Mutations in a minibinder against a Planctomycetota rhamnogalacturonan lyase domain-containing protein

The binder covered a patch of strands and adjoining loops on this protein, where exposed hydrophobic side chains lay among charged ones. The 83-residue minibinder met it mainly with its second, third and fourth strands. All structures and effects here were computed, so each verdict reflected a predicted interface rather than an experiment.

Target sequence: MVITKRPTVIRIYGKVCEESDCKKPLKNSKAWLEKDNGLVIAWPELPSGKYEFIVPAGKYRLCAQKGGEYGPHREPLEEFKQDTEKDICLEKGISM

Starting binder: QHSGRINEAVAILKDGTELEAYYRIGEKGEIQLLVWDDEIEEYKHFKIKNEKKSSKMTVTLPLEGKTRKFLFDLDKKVLTEIN

Every mutation was in the binder. Each mutant was built on, and compared with, the baseline, meaning the best design up to that point.

The mutation p.His2Met was predicted to be neutral. Neither side chain made a lasting contact with the target from this terminal loop, and the starting design remained the baseline.

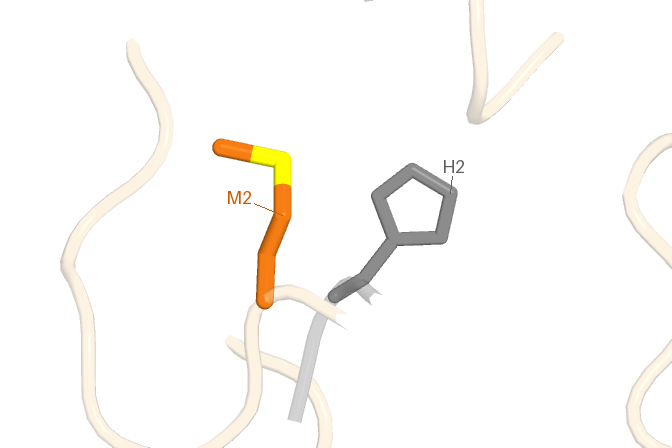
The p.His2Met site, with no target residue near enough to draw; close-ups show old side chains in gray, new ones in orange and target residues in blue. Here and below, any dashes link polar atoms that lie close in one sampled model; a bond that most other predictions lack is treated as absent in the text.

Together, p.Tyr22Ala and p.Tyr43Phe were predicted to be deleterious. Binder Ala22 still touched target Val9, though with much less side chain to offer. Binder Phe43 kept target Val9 and Pro56 but, lacking the hydroxyl, no longer reached Arg6. Either loss could have mattered, and both mutations were dropped.

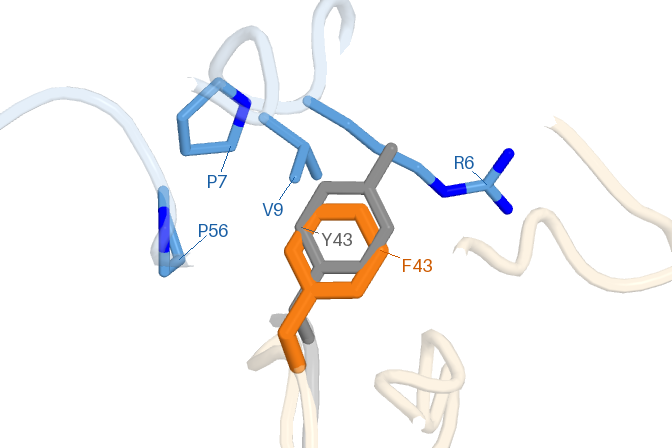
p.Tyr43Phe beside target Arg6, Pro7, Val9 and Pro56.

With p.Tyr43Trp alone, the modelled interaction was essentially unchanged. The indole kept the tyrosine's contacts with target Arg6, Val9 and Pro56, and added packing and a backbone hydrogen bond at Pro7. Elsewhere, binder Glu30 lost touch with target Trp43, possibly offsetting the gain. The baseline stood.

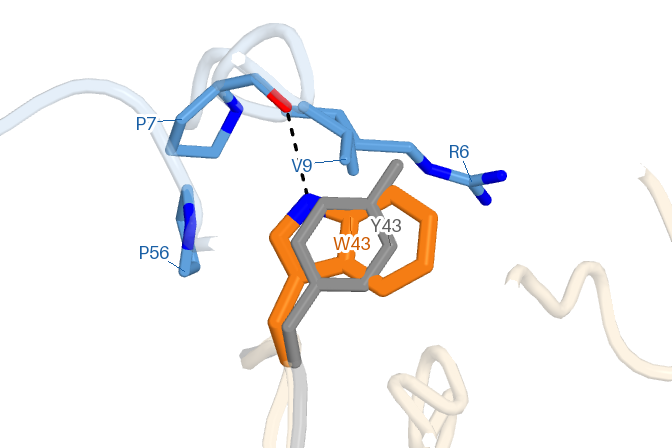
p.Tyr43Trp beside target Arg6, Pro7, Val9 and Pro56.

The p.Lys47Ile mutant was predicted to be neutral and was not retained. Binder Lys47 had lain against target Trp43, and isoleucine reached Pro44 as well. The lysine's charge thus seemed dispensable.

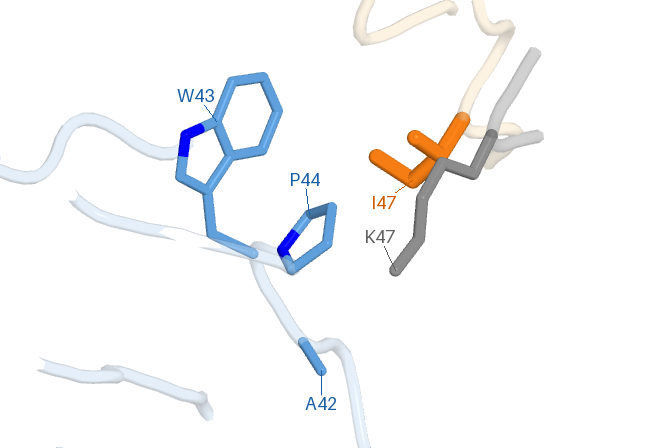
p.Lys47Ile near target Ala42, Trp43 and Pro44.

Combining p.Gln32Trp with p.Lys47Trp was expected to reduce affinity sharply. Binder Gln32 had packed against target Trp43, Phe53 and Ile54 and hydrogen-bonded to the backbone of Glu52 and Ile54. The mutant could not be placed reliably on the target and was discarded. Two new indoles might have crowded target Trp43, but no dependable contacts were available to confirm this.

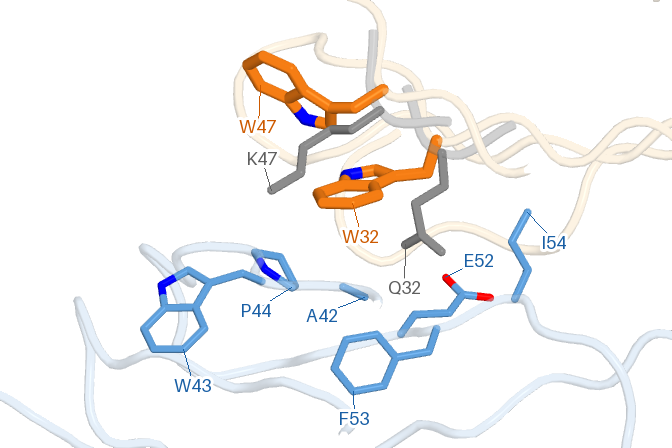
p.Gln32Trp and p.Lys47Trp near target Trp43, Pro44, Glu52, Phe53 and Ile54.

Pairing p.Tyr23Val with p.Lys47Ile left predicted affinity about level. Binder position 23 only grazed target Ile54 with either side chain. This time binder Ile47 merely brushed target Ala42, and binder Glu30 lost target Trp43, so the isoleucine's earlier packing looked unreliable. Neither mutation was kept.

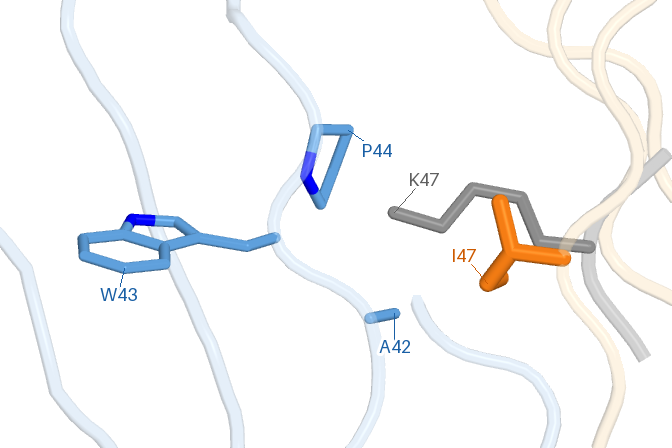
p.Lys47Ile, in the double mutant, near target Ala42, Trp43 and Pro44.

The combination of p.Gly4Arg, p.Gln32Trp and p.Tyr43Trp was predicted to be neutral. Binder Arg4 found no stable partner, while binder Trp43 again bonded to the backbone of target Pro7. Binder Trp32 gave up the glutamine's backbone bonds and rested on target Trp43 and Pro44, and binder Glu30, His45 and Lys47 lost contacts. Tryptophan could therefore be accommodated at position 32 in some settings, but the baseline stayed.

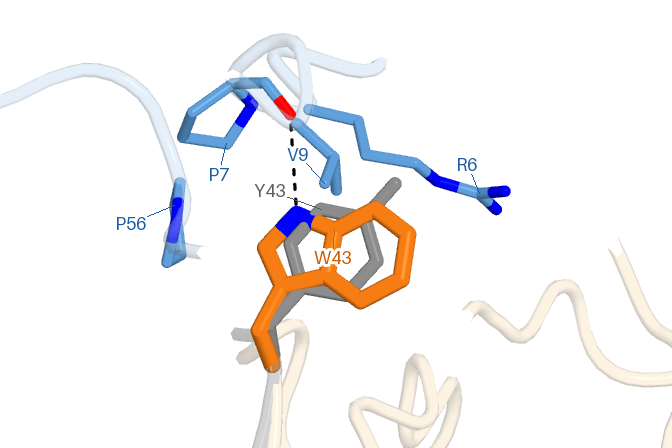
p.Tyr43Trp, in the triple mutant, with target Arg6, Pro7, Val9 and Pro56.

With p.Gly4Met and p.Gln32Arg, the modelled interaction became much weaker. No trustworthy binding arrangement emerged, and the pair was rejected. Binder Gly4 had only skimmed target Arg11 and Glu52, whereas Gln32 had been central. Burying a charge near target Trp43 and Ile54 was a plausible cost, although the methionine could not be excluded.

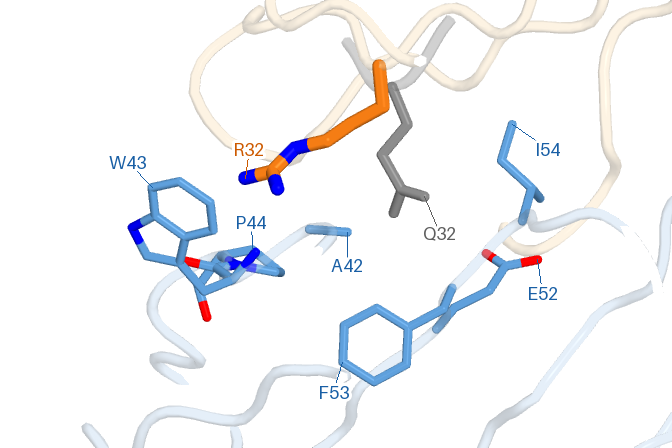
p.Gln32Arg near target Trp43, Glu52, Phe53 and Ile54.

The mutant carrying p.Glu30Tyr, p.Tyr43Trp and p.Lys47Leu was expected to enhance affinity. Binder Glu30 and Lys47 had touched only target Trp43, while Tyr30 and Leu47 each covered Pro44 too. Binder Trp43 held the same partners as the tyrosine, and binder Arg24, Gln32 and His45 gained packing against target Trp43, Ile41 and Val40, respectively. Replacing charges with a ring and an aliphatic side chain probably suited the nonpolar tryptophan and proline, though no single mutation could be credited. All three entered the baseline.

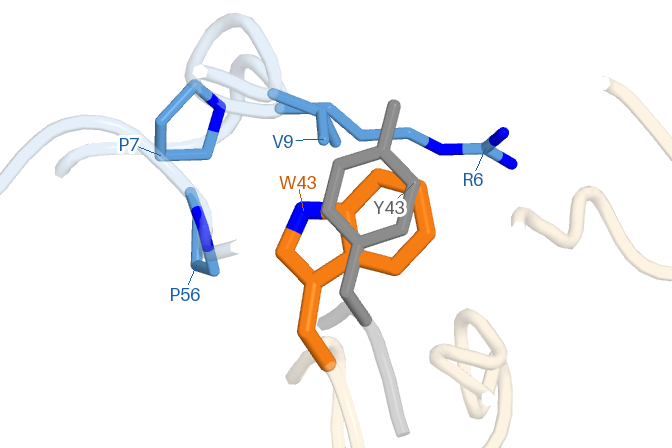
p.Tyr43Trp, in this combination, with target Arg6, Pro7, Val9 and Pro56.

On that background, p.His45Asn was predicted to be beneficial. Binder His45 had touched target Val40, Ile41, Val55 and Pro56. The smaller asparagine kept only Ile41 from that group but hydrogen-bonded to the backbone of target Ile54. Binder Tyr30 also gained a hydrogen bond to target Glu45, and binder Trp43 one to the backbone of target Pro7. A well-placed amide was apparently worth more than the ring's broader packing, and Asn45 was carried forward.

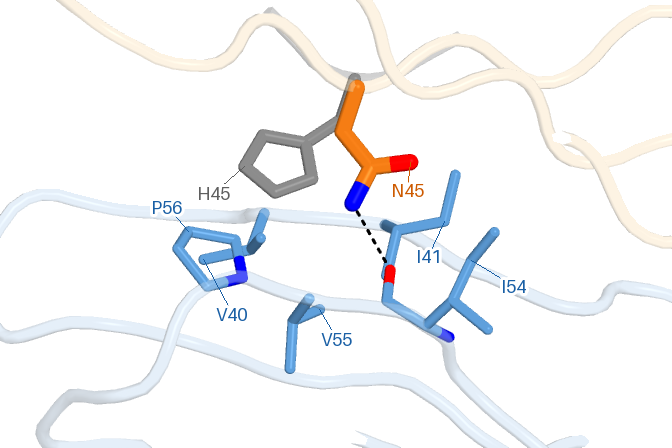
p.His45Asn among target Val40, Ile41, Ile54, Val55 and Pro56.

Introducing p.Glu41His made no real difference to predicted affinity. Neither residue engaged the target consistently, and the salt bridge from binder Asp38 to target Arg6 disappeared without evident cost. The baseline was unchanged.

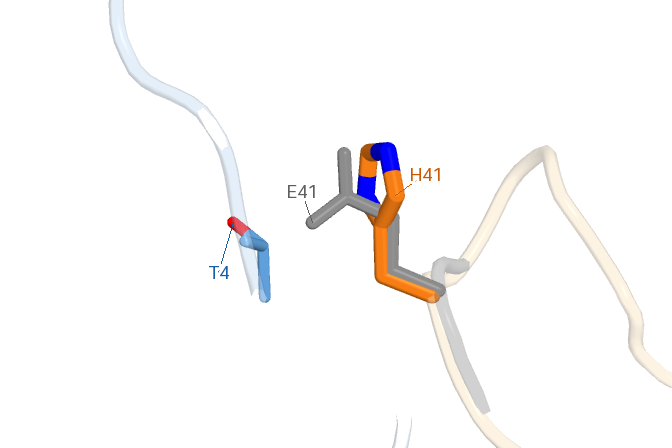
p.Glu41His near target Thr4.

For p.Lys28Arg, the prediction was neutral. Arginine preserved the lysine's packing against target Pro47 and added a salt bridge to target Glu45. An ion pair on an exposed loop competes with water, which may explain why it added little. Lysine stayed.

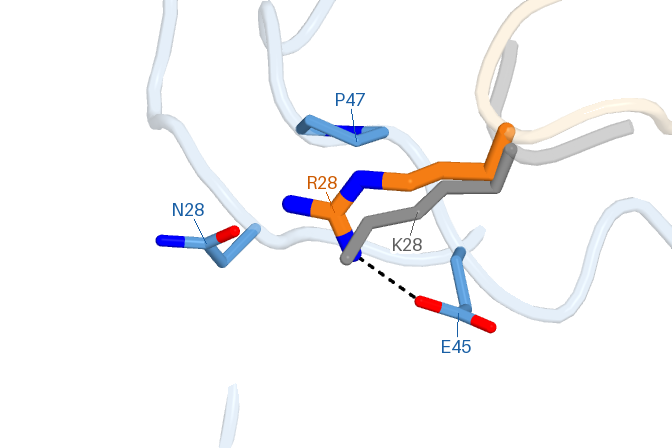
p.Lys28Arg with target Asn28, Glu45 and Pro47.

Taken together, p.Tyr22His, p.Gln32Asn and p.Leu47Ile were predicted to be neutral. Binder His22 still covered target Val9, Asn32 kept the backbone bond to target Ile54, and Ile47 picked up target Ile41 as position 32 lost it. Binder Arg24, however, lost target Trp43 and its bond to the Glu52 backbone, and sat close to the like-charged target Arg11. The set was not adopted.

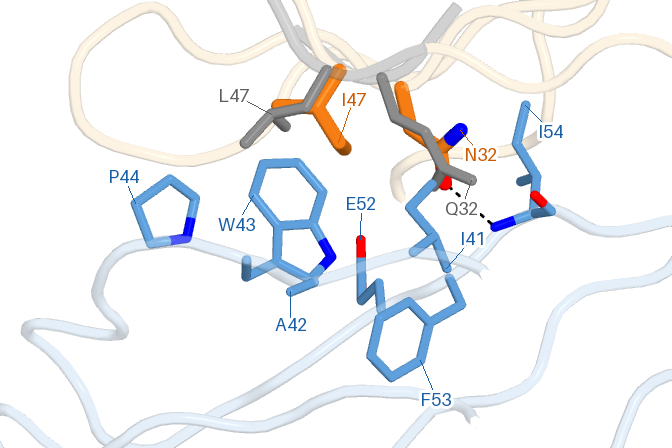
p.Gln32Asn and p.Leu47Ile near target Ile41, Trp43, Pro44 and Ile54.

The modelled interaction got weaker with p.Glu20Leu, p.Glu27Pro and p.Lys28Ala. Binder Leu20 traded a salt bridge with target Arg6 for packing, although binder Glu8 formed a replacement bridge. Binder Pro27 touched target Trp43 but lacked the glutamate's hydrogen bonds to target Ser48, and neither it nor Ala28 held target Pro47. Binder Tyr30 also let go of target Glu45. Releasing this target loop was a likely cause, and the mutant was set aside.

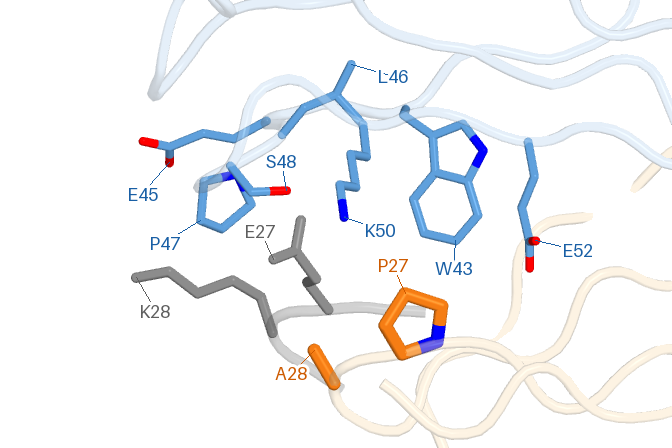
p.Glu27Pro and p.Lys28Ala near target Trp43, Glu45, Pro47 and Ser48.

The set p.Gln1Glu, p.Tyr23Leu and p.Glu27Lys was expected to reduce affinity. Binder Glu1 newly touched target Lys50, and position 23 remained at the fringe of target Ile54. Binder Lys27 kept target Pro47 but could not accept hydrogen bonds from Ser48 as the carboxylate had. Both mutants lacking those bonds thus fared worse, suggesting a role for Glu27 without isolating it. The baseline held.

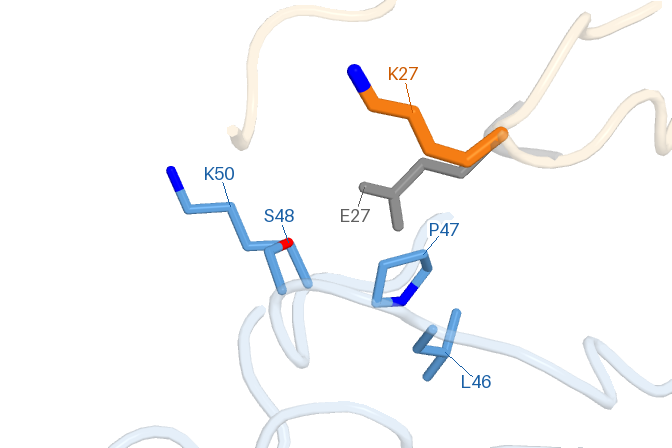
p.Glu27Lys beside target Leu46, Pro47, Ser48 and Lys50.

With p.Arg24Ile and p.Gln32Asn, the modelled interaction got stronger. Binder Ile24 gave up the arginine's salt bridge and backbone bond to target Glu52 and its contact with Trp43, instead packing against target Arg11, Glu52 and Ile54. Binder Asn32 preserved the glutamine's contacts, while binder Arg5 reached target Arg11 and Tyr22 reached target Ile54. A compact hydrophobe plausibly fitted beside target Ile54 without bringing a positive charge toward Arg11. Asn32 had appeared in a neutral mutant, which hinted at the isoleucine but did not separate their effects. Both joined the baseline.

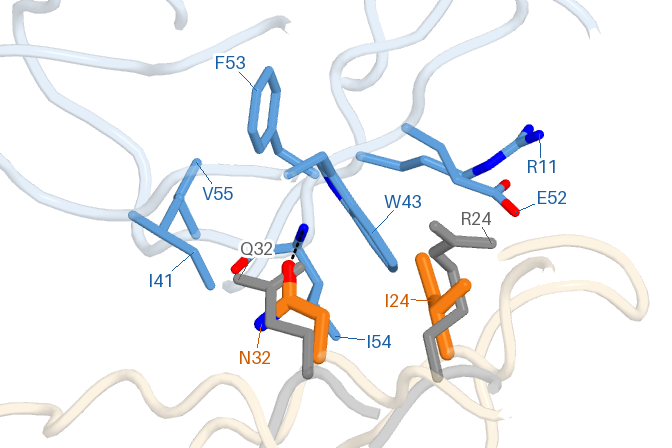
p.Arg24Ile and p.Gln32Asn among target Arg11, Ile41, Trp43, Glu52 and Ile54.

Jointly, p.Trp36Glu and p.Asn45Trp were predicted to be strongly deleterious. Binder Trp36 had covered target Arg6 and Pro7, whereas glutamate found no lasting partner despite being opposite in charge to the arginine. Binder Trp45 lay against target Ile41, Ala42 and Trp43 and lost the backbone bond to Ile54. The binder shifted, and its Arg5 left target Arg11 and Glu52. Lost aromatic cover, excess bulk or both could have been responsible, and the pair was rejected.

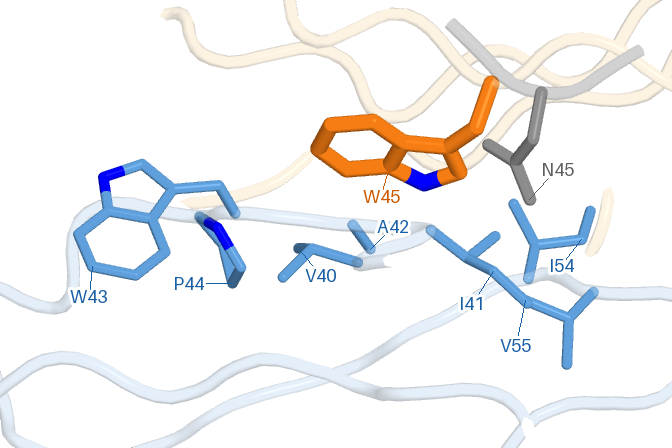
p.Asn45Trp near target Ile41, Ala42, Trp43 and Ile54.

The best design overall carried p.Arg24Ile, p.Glu30Tyr, p.Gln32Asn, p.Tyr43Trp, p.His45Asn and p.Lys47Leu. Its interface was modelled with confidence, and its predicted interaction was far stronger than that of the starting design.

Final binder: QHSGRINEAVAILKDGTELEAYYIIGEKGYINLLVWDDEIEEWKNFLIKNEKKSSKMTVTLPLEGKTRKFLFDLDKKVLTEIN

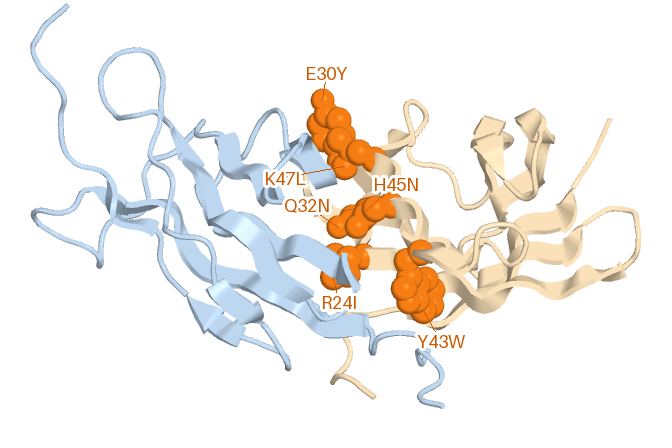
The final complex, with the target in pale blue, the binder in pale orange and side chains that differ from the start as orange spheres.

The predictions favored hydrophobic cover of the target's strands, combined with small amides bonding to its backbone. Binder Tyr22, Ile24 and the unvaried Leu34 covered the area around target Val9 and Ile54, while binder Asn32 and Asn45 both bonded to the Ile54 backbone. Only Asn45 had shown a predicted benefit on its own. Target Trp43 and Pro44 appeared to suit an aromatic residue at binder position 30 and an aliphatic one at 47. At the other end, binder Trp36 and Trp43 covered target Arg6 and Pro7, and a hydrogen-bond acceptor at binder position 27 seemed worth keeping for target Ser48.

The predictions disfavored combinations that put arginine at binder position 32, tryptophan at both 32 and 47, or tryptophan at 45 with an acid at 36. They also disfavored mutants that lost Glu27 or trimmed both Tyr22 and Tyr43. Changes at noncontacting positions and an extra peripheral salt bridge offered no predicted gain.